# Designing a minibinder against a ribosomal subunit interface protein

A glutamate sits on a β-strand, with an arginine and small hydrophobic side chains nearby. This patch belongs to a ribosomal subunit interface protein from the Bacteroidota/Chlorobiota group, the target of a 77-residue minibinder. All structures and binding effects here are model predictions, not experimental findings.

Target sequence: MTTEVTFRHFDAKKHPTLHDMALESADKFTQYHSTILSTHVEFTNEPEEKVVEFRVNANGKVVVASDNTDDFKKSLAGAEDKMIRQLKKLKTKTNNHDHERFAPETDKPEF

Starting binder: DREIERLAEALDGNPRRATEYFAQPGGSRVFWRILRLAKRTKDPERRRRYYRVLAVFVRNYPGFDDDNAKRVRRELQ

Computed backbone of the complex, before any changes:
């Protein structure tokens, strides 16, 4: 599993704990899906909001979660919860129904 | 503000292009910015166009944000 953390519009040195917290979130995602190939975490500092984005490659399917509040730690927690919910649904969908995601369309060469 | 308006208008009517744009790292930032724009837009026609762009994201990432997925559907009904 490869985890990449990106900081936009701010000095990462001013927020040393955010990097470690992102790594902890990425590790936690592995508890909810058996095949996580990569996780990308992006922190973006906007004038009115602190944005966190997770992009997780779960066995070839990219799942996206994000939150924005006035505090990066709150945004991280919110985005983490949304990601966990999606990873749980992904596991449940596979187990209960083999109705893949409109398979005829996804079998085209263009991906 | 003008930049995000221009982008949203360019993506409207181009679901393949919008899909590609949203698939890039940081694509959720664009979703949030267009959502803010849509909420502040009073003109019904422009507002609906912005929500059409957001619907592409919601379709591609259905579990992304349940509350805003409901909002998008409501605005486009």
């Amino acid at each position: 599993m490869t985890t990449e953390v990106t900081f936009r519009h701010f000095d990462a040195k001013k927020h040393p704990t955010l990097h470690d917290m992102a790594l902890e979130s990425a590790d936690k995602f592995t508890q909810y899906h058996s095949t996580i190939l990569s996780t990308h975490v992006e922190f973006t500092n906007e004038p009115e909001e602190k944005v966190v984005e997770f992009r997780v490659n779960a066995n070839g399917k990219v799942v996206v979660a994000s939150d924005n509040t006035d505090d990066f730690k709150k945004s991280l927690a919110g985005a983490e919860d949304k990601m966990i919910r999606q990873l749980k649904k992904l596991k449940t969908k596979t187990n209960n129904h083999d109705h893949e995601r409109f398979a005829p369309e996804t079998d085209k060469p263009e991906f | 503000d003008r930049e995000i308006e221009r982008l949203a208008e360019a993506l409207d009517g181009n679901p393949r292009r919008a899909t590609e744009y949203f698939a890039q790292p940081g694509g959720s930032r664009v979703f949030w910015r267009i959502l803010r724009l849509a909420k502040r837009t009073k003109d019904p026609e422009r507002r609906r166009r912005y929500y059409r762009v957001l619907a592409v994201f919601v379709r591609n990432y259905p579990g992304f944000d349940d509350d805003n997925a409901k909002r998008v559907r409501r605005e486009l009904q």

Mutations are always in the binder, and each variant is built on and compared with the current lead, the best design so far.

## R16D/G63E

Binder R16 has no steady target contact, while the backbone of loop residue G63 hydrogen-bonds to target Q86. What happens if both become acidic?

The pair is predicted to impair binding. D16 stays out of contact, and E63 trades the hydrogen bond for a salt bridge with target K89. That may be a poor exchange, though the charge reversal at 16 could also matter.

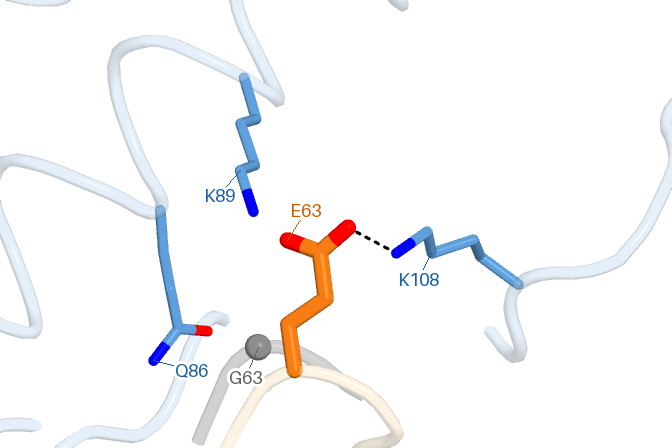
G63E near target Q86, K89 and K108, with the old side chain gray, the new one orange and target residues blue. In every panel, a dashed line is a polar contact in that particular model; some don't hold up in repeat predictions, and the text doesn't count them.

## R36Y/F64L

R36, in binder helix 3, grazes target E49, and loop residue F64 rests against target V64, A65 and S66. How do tyrosine and leucine fare?

They are predicted to be severely damaging, and no reliable pose emerges. Branched leucine may fit the patch poorly, or the arginine's charge may be missed.

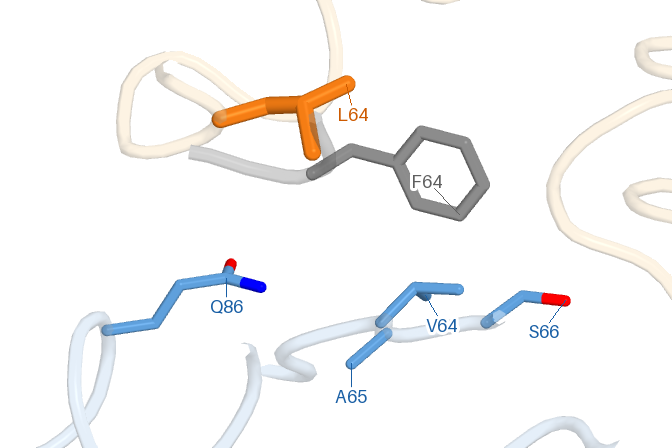
F64L laid onto the earlier design's pose, with target V64, A65, S66 and Q86.

## F57I/D65E

Neither F57, in binder helix 4, nor loop residue D65 contacts the target steadily. Do two fairly conservative swaps matter?

Predicted binding falls sharply, leaving the pose uncertain. Contacts do not explain this, but F57 may support the binder's fold.

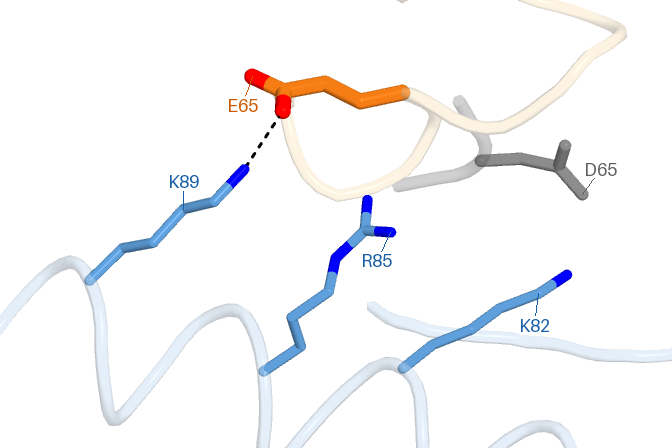
D65E with target K82, R85 and K89.

## S28A

S28, in binder helix 3, lies against target E53 and hydrogen-bonds to it through both backbone and side chain. What does removing the hydroxyl do?

The mutation is predicted to improve binding, and it enters the current lead. A28 keeps the backbone bond and the packing. Alanine favors helices, which may outweigh the lost bond.

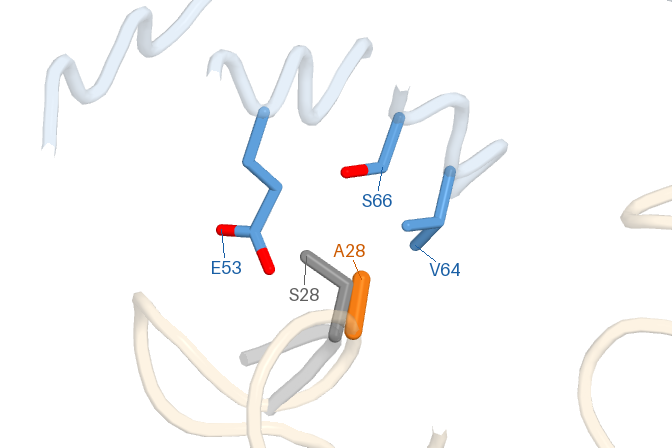
S28A with target E53, V64 and S66.

## G27N/W32Q

In the same helix, G27 makes a backbone hydrogen bond to target E53, and W32 brushes target S66 and N68. How do two amide side chains compare?

The model predicts that they impair binding. N27 only skims target R8, E53 and R55, and Q32 has no steady contact. The pose shifts: binder Y61 gains target V62, but binder R29 leaves target T44 and binder R36 loses a salt bridge to target E49. Crowding at 27 or the missing ring could be responsible.

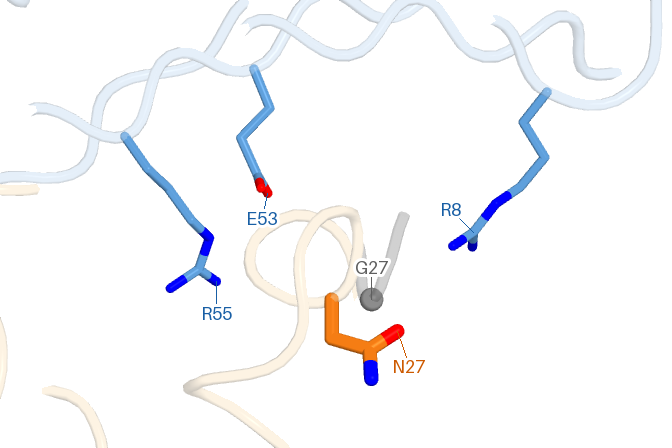
G27N with target R8, E53 and R55.

## P25F/A28H

Binder P25 leans on target H40 from a loop, while A28 sits against target E53. What follows from putting aromatic rings at both?

The predicted damage is large, with no dependable pose. Histidine may be too bulky here, and removing proline may loosen the turn.

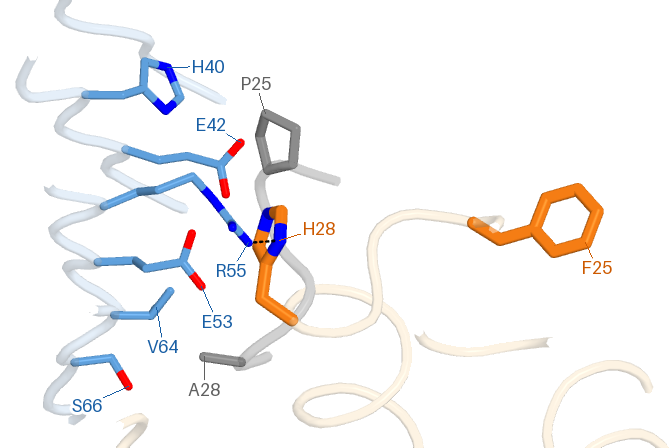
A28H and P25F with target H40, E42, E53, R55, V64 and S66.

## A23F/R29H

The backbone of A23, in binder helix 2, hydrogen-bonds to target R55. Binder R29 lies along target T44 and E46, near the like-charged target R8. Do phenylalanine and histidine suit these spots?

Binding is predicted to be strongly impaired, and the binder cannot be placed with confidence. Phenylalanine could crowd the backbone contact, while histidine lacks arginine's reach.

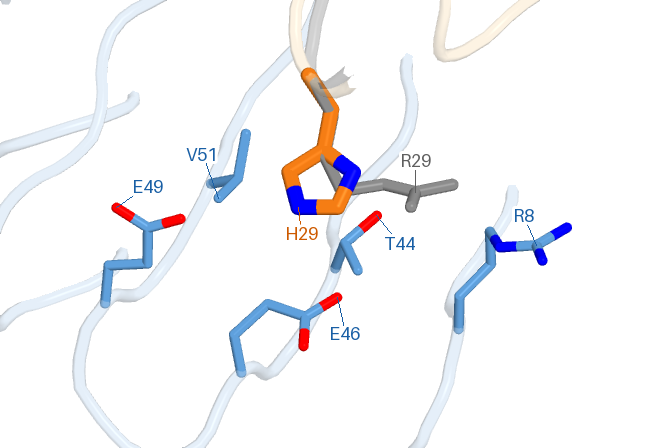
R29H laid onto the earlier design's pose, with target R8, T44, E46, E49 and V51.

## F22W/N68S

Binder F22 meets target R55 through a backbone hydrogen bond, and N68, in binder helix 5, has no steady contact. What comes of enlarging one and shrinking the other?

This combination is predicted to be advantageous and becomes the current lead. W22 keeps the bond, and S68 remains out of contact. Elsewhere, binder G63 recovers its bond to target Q86, and binder D65 gains a salt bridge with target K82. Either mutation might help settle that loop indirectly.

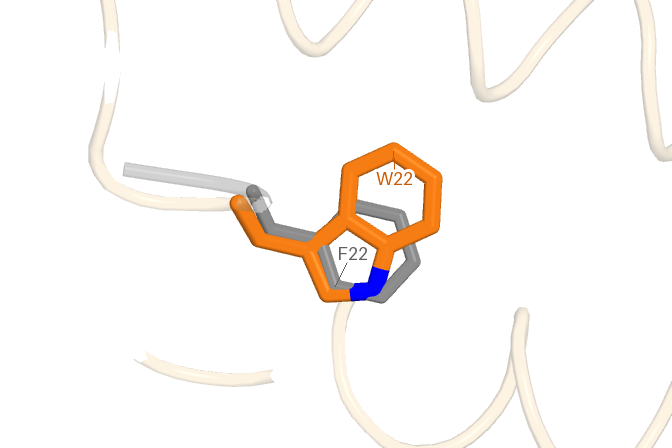
F22W, with no target residue close enough to be drawn.

## W22Y/G63Q

Binder W22 and G63 make backbone bonds to target R55 and Q86, respectively. What changes with tyrosine and glutamine?

The variant is predicted to impair binding. Y22 keeps its bond, but Q63 merely packs against Q86. Binder R29 gains a salt bridge with target E42, while binder W32 loses target N68 and binder R36 loses target E48. Both replacements of G63 forfeit the backbone bond, suggesting that glycine's flexibility helps, although neither is tested alone.

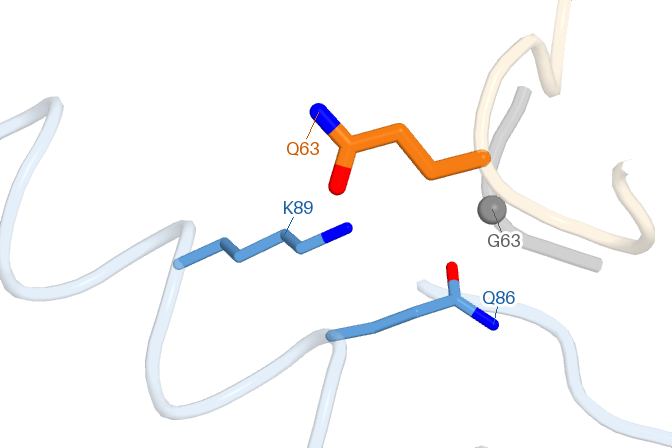
G63Q with target Q86 and K89.

## G26E

Binder G26, just before helix 3, hydrogen-bonds to target E53 through its backbone. What does a glutamate do there?

This single mutation is predicted to be highly damaging. E26 only grazes target R8, E42 and E53, and both it and binder G27 lose their backbone bonds to E53. Added bulk and negative charge beside two target glutamates probably disrupt the close approach.

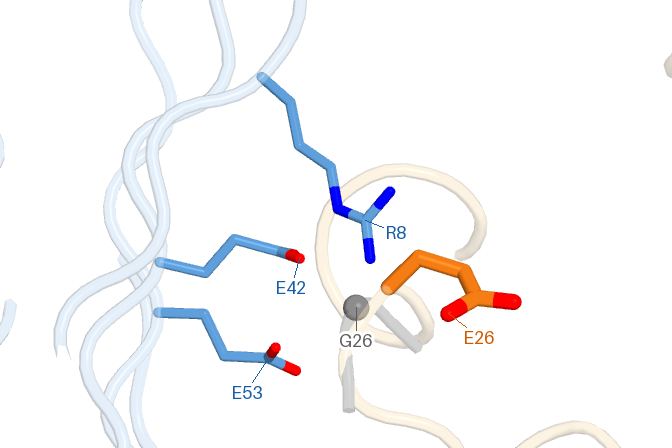
G26E with target R8, E42 and E53.

## D67K

D67, in binder helix 5, has no steady target partner. Does reversing its charge register?

The change is predicted to be tolerated, with about the same result, so the current lead stays. K67 also finds no partner, which likely explains the indifference.

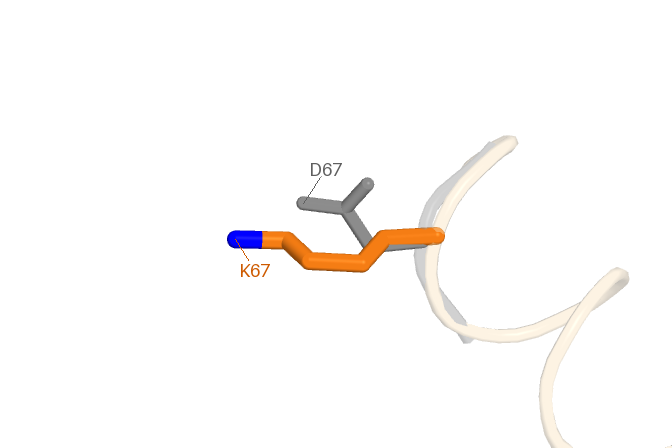
D67K, with no target residue close enough to be drawn.

## R29E/F57L

Binder R29 presses against target T44 and the like-charged R8, while binder F57 lightly touches target R55 and V64. How do glutamate and leucine perform?

Heavy damage is predicted, and no convincing pose remains. Glutamate might complement target R8, but it would also lie near target E42 and E46. Losing the ring at 57 is again a possible cause.

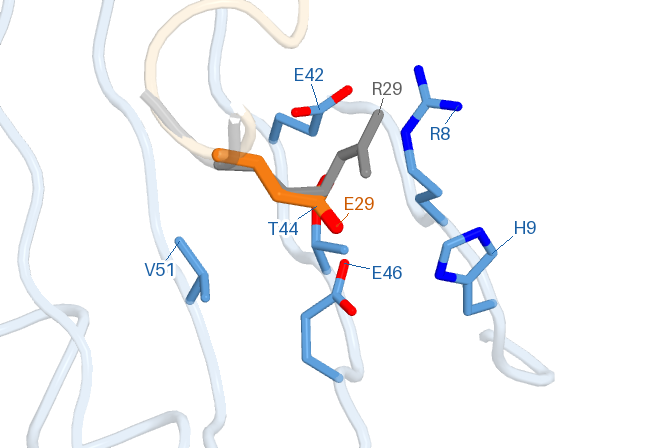
R29E laid onto the earlier design's pose, with target R8, H9, E42, T44, E46 and V51.

## R36Y/D65W

Binder R36 now forms salt bridges with target E48 and E49, as binder D65 does with target K82. What if both turn aromatic?

The pair is predicted to impair binding greatly. Neither new residue holds a steady contact. In the shifted pose, binder Y61 gains a hydrogen bond to target R55 and packing on target V62, while binder F64 leaves target S66. The lost charge pairs are a plausible cause.

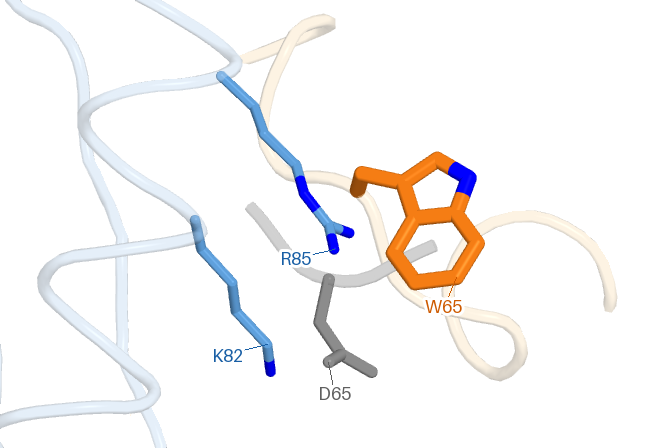
D65W with target K82 and R85.

## A23G/F64E

Binder A23 bonds to target R55 through its backbone, and binder F64 covers target V64, A65 and S66. What do glycine and glutamate bring?

They are predicted to be very damaging. G23 keeps its bond and binder R29 gains a salt bridge with target E42, but E64 has no steady contact. A charge probably suits this largely nonpolar patch badly, and glycine may also weaken helix 2.

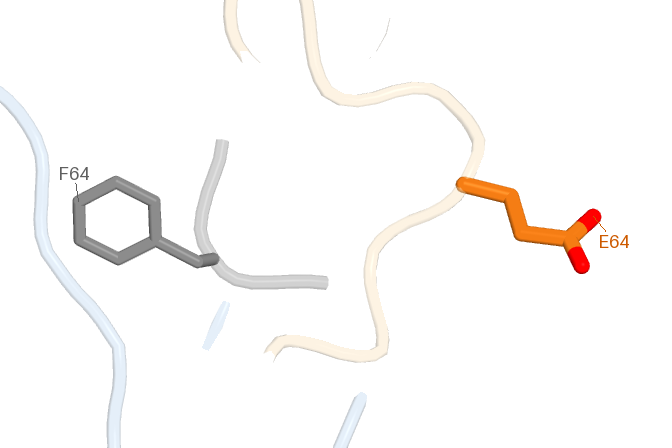
F64E with the old binder laid onto the new pose and no target residue close enough to be drawn.

## V58I/F64M

V58, in binder helix 4, makes no steady target contact, whereas F64 lies on target V64, A65 and S66. How do isoleucine and methionine compare?

Together they are predicted to improve binding, and both join the current lead. M64 touches the same residues, and I58 stays off the target. Contacts do not explain the gain. Flexible, unbranched methionine may fit more snugly, or isoleucine may fill the binder's core better.

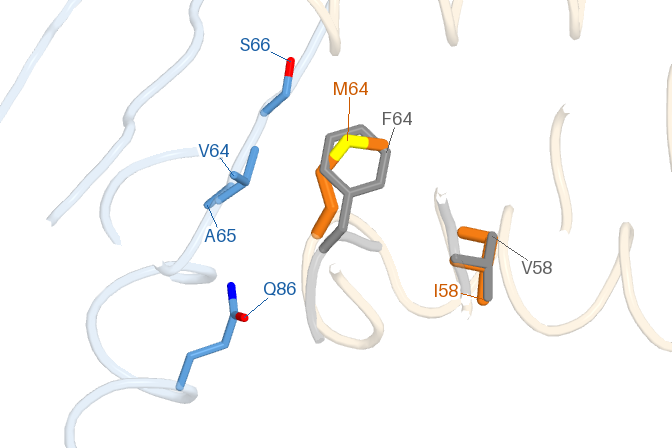
F64M and V58I with target V64, A65, S66 and Q86.

## G27Y/Y61F

Binder G27 bonds to target E53 through its backbone, and loop residue Y61 rests on target V64. What is the effect of adding a ring to one and removing a hydroxyl from the other?

A large impairment of binding is predicted. Both contacts persist, so they offer no explanation. Tyrosine may strain the start of helix 3, or the hydroxyl may have a structural role.

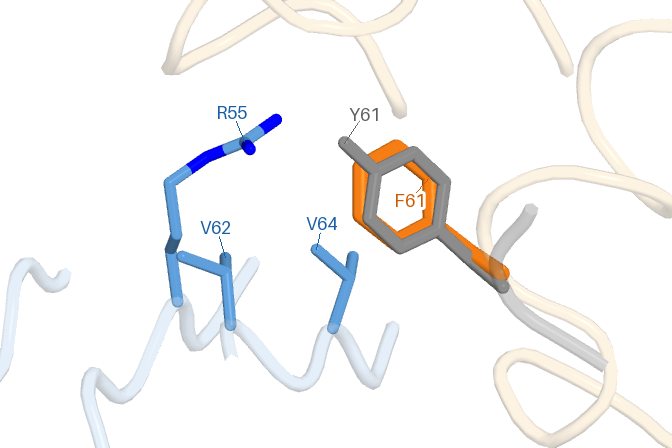
Y61F with target R55, V62 and V64.

## What this target wants from a binder

The best design carries S28A/F22W/N68S/V58I/F64M. It is predicted to bind far better than the starting binder, with a confidently modelled interface.

Final binder: DREIERLAEALDGNPRRATEYWAQPGGARVFWRILRLAKRTKDPERRRRYYRVLAVFIRNYPGMDDDSAKRVRRELQ

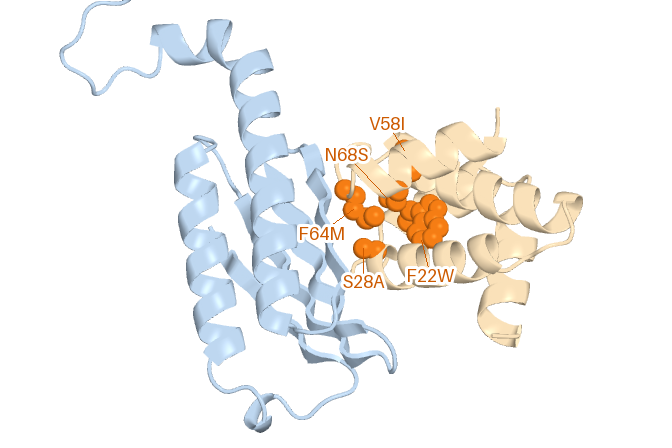
The final complex, with the target pale blue, the binder pale orange and side chains that differ from the start as orange spheres.

The predictions favor a close backbone fit, with binder residues 22–24 bonding to target R55 and 26–28 to target E53. That means glycine at binder positions 26 and 27, alanine at 28 and a large aromatic such as tryptophan at 22.

Around this center, they favor hydrophobic packing by binder W32, Y61 and M64 across target V64, A65, S66 and N68, with binder G63 bonding to target Q86. Binder R29 lies against target T44 and R8, binder R36 pairs with target E48 and E49, and binder D65 with target K82.

They disfavor bulk at binder positions 26–28, acid at 26 or 64, replacing F57 or G63, and giving up the flanking salt bridges. Most of these lessons come from paired mutations, so the individual case is clearest for alanine at 28 and against glutamate at 26.